Target, homogentisate 1,2-dioxygenase from Sphingomonadaceae: MVTGRGIGVLSGGWALAALLASGAAGAQEMANVVPDPIACPSTPVALPPELSAWNSRTTLVAAGDAHGLTAARLEVGKAVDGGLRATPEVHFALRPEKPGGSVSFGGIFAFTITEPGKYRVALGSAAWIDVVKGGAAVSSIAHGHGPDCSGIRKMVDFTLEPGDYQLQISANPESRLPLLIARLP

Starting binder: MVKEYENYILYEFMLKKDGKLYDLYIAKNKKTGKKEVQFASDNPKDYSYEYVEDETVEEIVERYKKKIE

Co-folded model of the target and the binder:
């Protein structure tokens, strides 16, 4: 008798892969769903020249409001370990689209641009950022992840004219955040 | 990665689909088990933040794996 083979074979490899890990929960909840981490060398990886300051960081505590900005100034080309504040303590000039929640951190830094050009904000997490001038957000021109094993998790690029700006950080999962604003060549 | 703080446990995952990387952070309250879940990539349109009570960490990770398919 004739074989009744349907033509509509529908199988997505991704859907099958998504069903792989179903294990026990608890403190060991990661064992069945977390891929093996990428092995990274113990020494810092080489970075492009414009990011060379990334691993030479000093501490800078973010402001919680505009009054604190004079003490929270970033310098273009110098990296910091940003000390952030619990989200409820932060009063942004421009409310971020992604403000975070009760176990998240944020803060505000001031910086000055003296040369027009392209600038990169590099950060050690996927925190939400806004570059603000005159109470309005500056649109970014590019975004990407950082080089493997560098500790840079997110990079956002902007075309900036000379002036005074704020960098707003929101929705960071931890109270510390490495940051660098660098001029691109 | 798992980091323990005084009042919560932070679970950090990196998910990958077609060469694109996503960060998933789950902060689990140690007393209540309630979770704050942050999902992000370098693309701002991928960002979300939610409060979750009734899913385990493993169930949340599986849900986000499906979201990026």
């Amino acid at each position: 008798m004739v074989t009744g083979r349907g033509i509509g074979v529908l199988s997505g490899g991704w859907a099958l892969a998504a069903l792989l890990a179903s294990g026990a929960a608890g403190a060991q909840e990661m064992a069945n769903v977390v891929p093996d981490p990428i092995a990274c060398p113990s020494t810092p990886v080489a970075l492009p020249p414009e990011l060379s300051a990334w691993n030479s960081r000093t501490t800078l505590v973010a402001a919680g409001d505009a009054h604190g900005l004079t003490a929270a100034r970033l310098e273009v080309g110098k990296a910091v370990d940003g000390g952030l504040r619990a989200t409820p303590e932060v009063h942004f000039a421009l409310r971020p689209e992604k403000p975070g929640g009760s176990v998240s951190f944020g803060g505000i830094f001031a910086f000055t641009i003296t040369e027009p050009g392209k600038y990169r904000v590099a950060l050690g997490s996927a925190a939400w950022i806004d570059v603000v001038k005159g109470g309005a957000a500056v649109s970014s021109i590019a975004h990407g992840h950082g080089p493997d094993c560098s500790g840079i998790r997110k990079m956002v690029d902007f075309t900036l004219e000379p002036g005074d700006y704020q960098l707003q950080i929101s929705a960071n999962p931890e109270s510390r955040l490495p940051l660098l604003i660098a001029r691109l060549p | 990665m798992v980091k323990e703080y005084e009042n919560y446990i932070l679970y950090e995952f990196m998910l990958k689909k077609d060469g694109k990387l996503y960060d998933l952070y789950i902060a689990k309250n140690k007393k209540t088990g309630k979770k704050e879940v942050q999902f992000a990539s370098d693309n701002p349109k991928d960002y979300s933040y939610e409060y979750v009570e009734d899913e385990t960490v493993e169930e949340i990770v599986e849900r986000y794996k499906k979201k990026i398919e």

Every structure and binding outcome described here was predicted by computation rather than measured.

## Mutant 1: K16H and V61L

The binder's K16, on strand 2, and V61, on the helix, had no lasting contact with the target. Together, K16H and V61L made for a better predicted binder.

L61 reached target V33, while H16 found no steady partner. The binder settled into a different position, and its Y25 gained a hydrogen bond to the backbone of target A126. The longer leucine may have bridged a hydrophobic gap, but neither substitution was tested alone. Both were kept in the template, the best design so far and the basis for the next mutant.

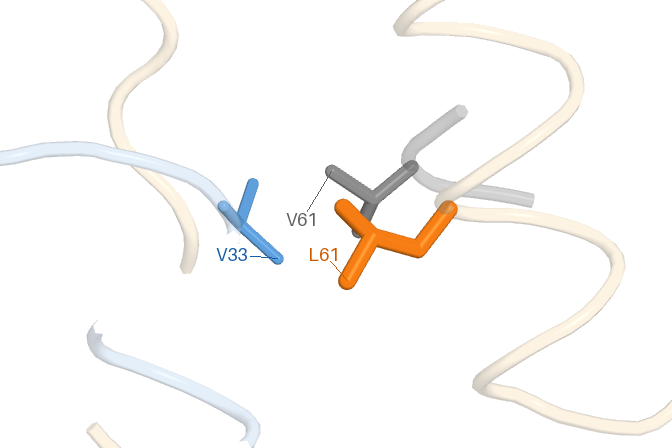
V61L beside target V33, with the old side chain in gray, the new one in orange and target residues in blue. These views use one predicted model apiece and draw its polar contacts as dashes; the description keeps to bonds found in a majority of the models.

## Mutant 2: A27D

Binder A27, on strand 3, rested against target V103. The A27D mutant was predicted to bind far worse than the template.

No reliable placement on the target emerged. Aspartate probably fitted poorly because it put a larger, charged group against a hydrocarbon side chain, which could not compensate for the water it displaced. A27 was retained.

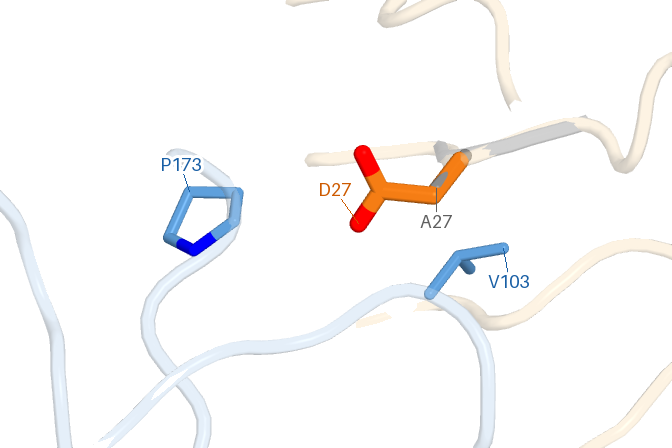
A27D overlaid on the template's pose, with target V103 and P173.

## Mutant 3: E36K

Binder E36, on strand 4, lay against target G101 and V103 and hydrogen-bonded to the S102 side chain and the backbone of S102 and V103. With E36K, predicted recognition of the target was far poorer than in the template.

The complex could not be modelled with confidence. A carboxylate can accept hydrogen bonds from backbone amides and a serine hydroxyl, whereas lysine's ammonium group only donates them, so the substitution likely dismantled an anchor on this loop. E36 stayed.

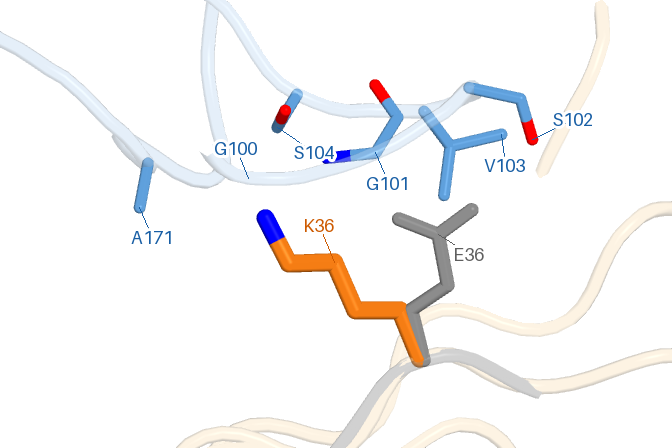
E36K overlaid on the template's pose, beside the target loop from G100 to S104.

## Mutant 4: D23M

Binder D23, on strand 3, formed a salt bridge with target R153. Against the target, D23M made for a far better predicted binder.

M23 lay against target A126 and R153. Binder L21 also reached R153, and D42 gained hydrogen bonds to target H143 and the G144 backbone, although Y25 lost its packing with A126 and Y49 with G100. Arginine offers a hydrocarbon stem and a flat face as well as a charge. Covering these and the nearby alanine with a flexible, nonpolar side chain was apparently worth more than the salt bridge. This mutant became the template.

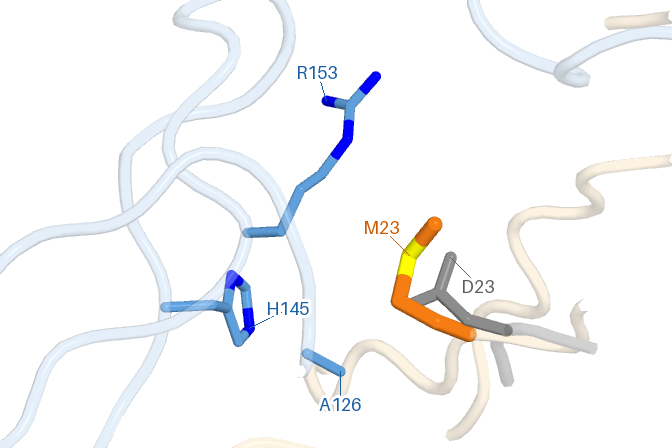
D23M among target A126, H145 and R153.

## Mutant 5: F13Y and M23D

Binder F13, on strand 2, touched target V33, and M23 covered A126 and R153. The mutant combining F13Y with M23D was predicted to bind worse.

Y13 held no stable contact. D23 restored the salt bridge and hydrogen-bonded to target H145, but the binder moved, L21 left H145 and R153, and M14 left R153. This agreed with a preference for a nonpolar residue at 23, though the tyrosine's hydroxyl could also have contributed. Neither substitution was kept.

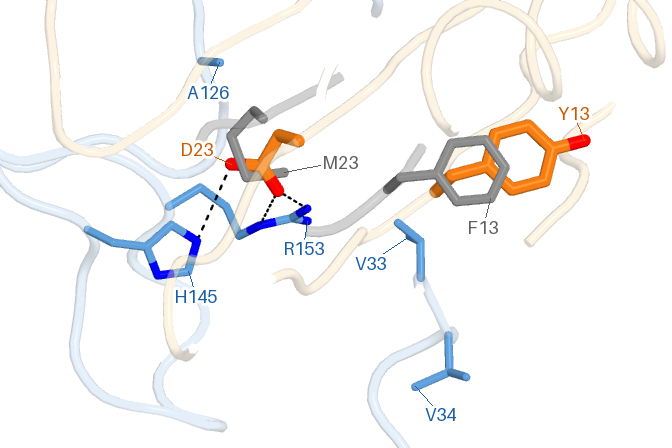
F13Y and M23D, with target V33, A126, H145 and R153.

## Mutant 6: S41F

Binder S41, on strand 4, only grazed target A126 and K154. In the S41F mutant, computed recognition fell far below that of the template.

The prediction gave no trustworthy binding arrangement, so contacts could not explain the loss. One possibility was that the position had too little room for a phenyl ring. Serine was retained.

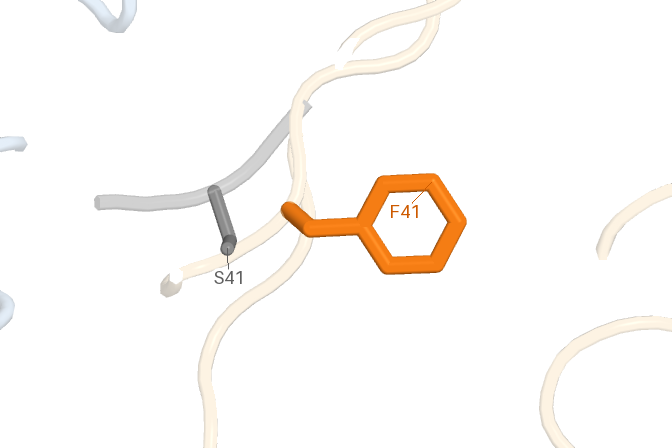
S41F, with no target residue close enough to be drawn.

## Mutant 7: H16D and A40P

In the current template, binder H16 leaned on target I38, while A40, on strand 4, brushed A126. H16D with A40P made for a far worse predicted binder.

The mutant had no dependable position on the target. Aspartate is a poor partner for isoleucine, and proline lacks the backbone amide hydrogen used in pairing strands. Either could have been responsible, and both were dropped.

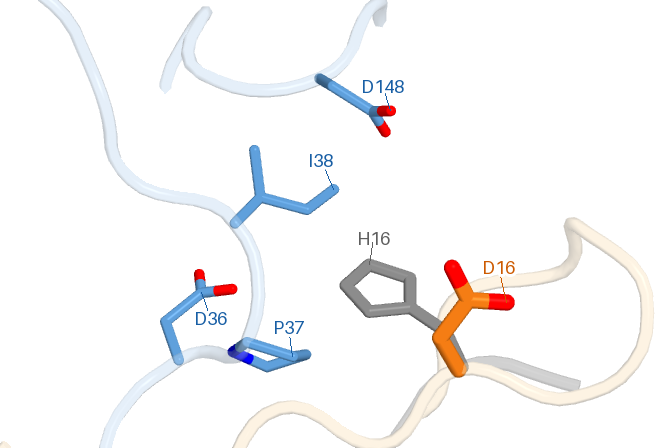
H16D overlaid on the template's pose, with target D36, P37, I38 and D148.

## Mutant 8: L21Q

Binder L21, on strand 3, sat against target H145 and R153. The L21Q mutant was expected to bind far worse than the template.

Q21 still touched H145 but no longer R153. The binder repositioned, bringing Y49 against target G100 and giving Y51 a hydrogen bond to the S102 backbone. These additions did not compensate, suggesting that leucine's nonpolar contact with the arginine mattered. L21 stayed.

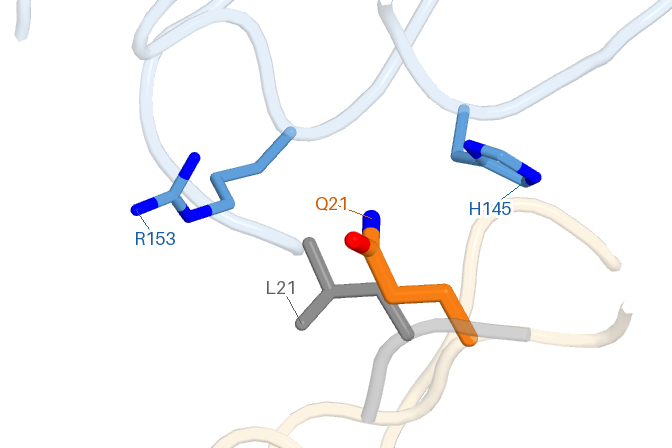
L21Q beside target H145 and R153.

## Mutant 9: F13P and L21I

Binder F13 contacted target V33, and L21 spanned H145 and R153. With F13P and L21I, predicted recognition was far poorer than in the template.

P13 lost touch with the target, and I21 kept only H145. Binder M14 also left R153, and D42 traded its hydrogen bonds with target H143 and G144 for one to the H145 backbone. Isoleucine branches closer to the backbone than leucine, so shape may have mattered at 21, but proline could equally have distorted strand 2. The template was unchanged.

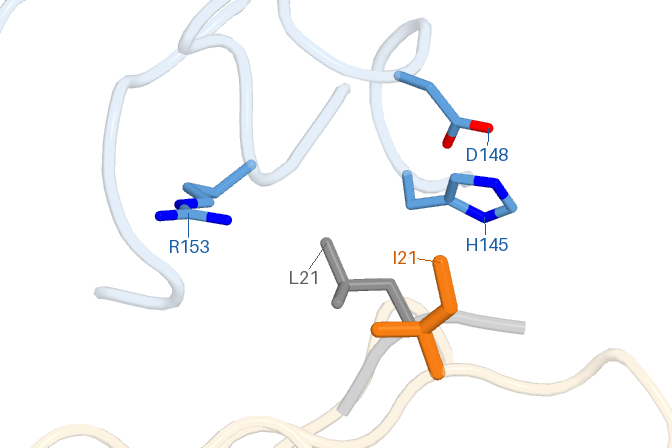
L21I with target H145, D148 and R153.

## Mutant 10: L15Y

Binder L15, on strand 2, made no persistent contact with the target. L15Y made for a better predicted binder.

Y15 had no steady partner either. Elsewhere, binder Y8 gained contact with target F105 and E36 with G101. Y25 exchanged its hydrogen bond to the A126 backbone for packing against that residue, and D42 let go of H143. These changes did not clearly explain the gain, which may have been indirect. L15Y was carried into the template.

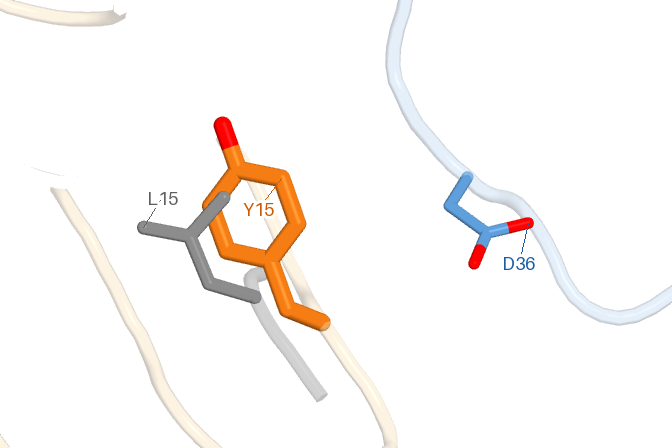
L15Y near target D36.

## Mutant 11: Y51L

Binder Y51, on strand 5, hydrogen-bonded to the backbone of target G100. The Y51L mutant was predicted to bind far worse.

L51 made no lasting contact, and the binder sat differently. Its F13 left target V33 for W14 and L16, near the target's N-terminus, while V2 lost target M30 and Y8 lost F105. Leucine has neither tyrosine's reach nor its hydroxyl, so a tether that helped orient the binder was probably lost. Y51 was retained.

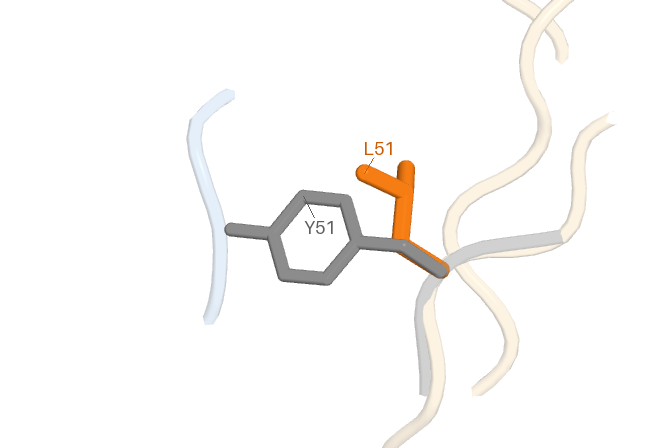
Y51L with the template overlaid on the mutant's pose and no target residue near enough to be drawn.

## Mutant 12: L21D

Binder L21 again started out against target H145 and R153. In the L21D mutant, modelled recognition was far poorer than in the template.

Despite its negative charge, D21 formed no salt bridge with R153 and touched only H145. The binder moved, and Y8 lost its hold on target V103 and P173. Like glutamine and isoleucine, aspartate failed to keep the arginine contact, which suggested that leucine's shape and nonpolar surface suited this spot. The substitution was discarded.

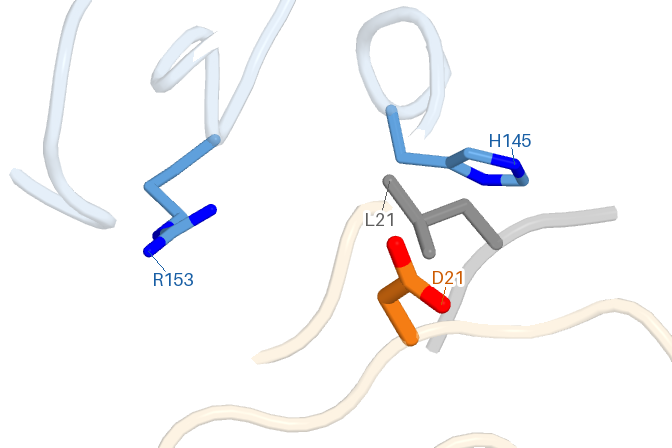
L21D beside target H145 and R153.

## Mutant 13: D42G

Binder D42, in the loop after strand 4, lay along target G144 and H145 and hydrogen-bonded to H145. D42G made for a worse predicted binder.

G42 only skimmed target H143 and K154. The binder shifted, and its F13 left target V33 and P35 for I7. Removing the side chain likely cost a polar anchor and may have loosened the loop. D42 stayed.

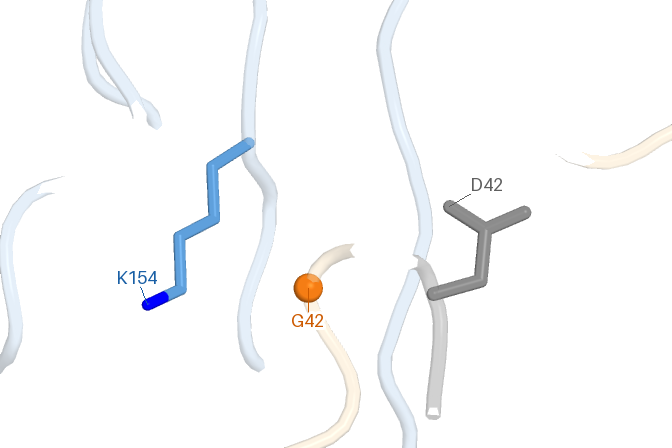
D42G near target K154, with the template overlaid on the mutant's pose.

## Mutant 14: Y51P

Binder Y51 still supplied its hydrogen bond to the target G100 backbone. The Y51P mutant was expected to bind far worse than the template.

P51 did not engage the target. As the binder moved, Y8 lost target F105, H16 lost I38 and E36 lost its packing with G101. Proline may have strained strand 5, but leucine had also fared badly here, so the missing tyrosine was the simpler explanation. The template was kept.

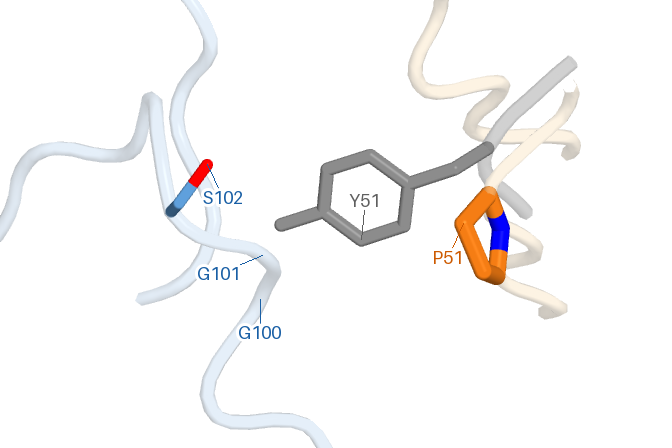
Y51P beside target G100, G101 and S102.

## Mutant 15: N29I

Binder N29, on strand 3, touched target V103. With N29I, predicted recognition was about equal to that of the template.

I29 also touched V103. Binder Y49 and Y51 gained contact with target G101, while A27 lost V103 and F13 lost P35. The more hydrophobic side chain seemed to redistribute contacts without a net benefit, and it was not adopted.

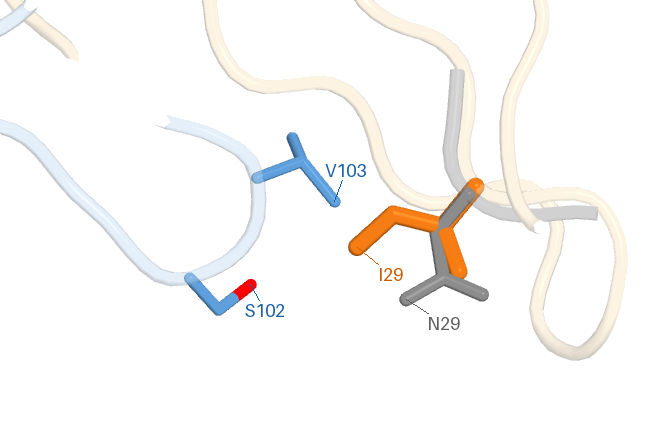
N29I beside target S102 and V103, with the template overlaid on the mutant's pose.

## Final design

The best design was mutant 10, carrying L15Y, K16H, D23M and V61L. It was predicted to bind far better than the starting binder, with a confidently modelled interface.

Final sequence: MVKEYENYILYEFMYHKDGKLYMLYIAKNKKTGKKEVQFASDNPKDYSYEYVEDETVEEILERYKKKIE

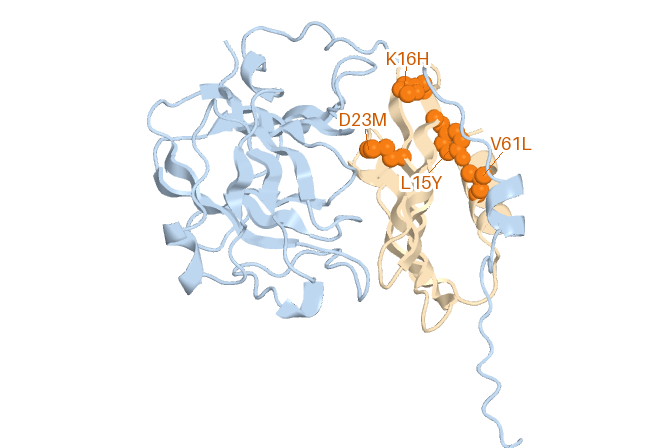
The final complex, with the target in pale blue, the binder in pale orange and side chains that differ from the start as orange spheres.

## What the predictions favored

Around target A126, H145 and R153, the predictions favored nonpolar packing over a salt bridge, with methionine at binder position 23 and leucine at 21. The target loop from G100 to V103 called for hydrogen bonds from binder E36 and Y51, with a small, uncharged A27 beside V103. Binder D42 supplied a further polar anchor at target H145.

The modelled interface also placed binder F13 against target V33 and P35 and H16 against I38, although these positions were never varied alone. Binder K3, Y5, Y8 and L10 met the region of target P173 and E174 but went untested. Tyrosine was favored over leucine at binder position 15 without a steady contact, and position 29 accepted asparagine or isoleucine.

The predictions argued against aspartate at binder positions 23 or 27, glutamine or aspartate at 21, lysine at 36, phenylalanine at 41, glycine at 42, and leucine or proline at 51. Every mutant with a new proline in a strand fared far worse, though proline's own share of the loss was never isolated.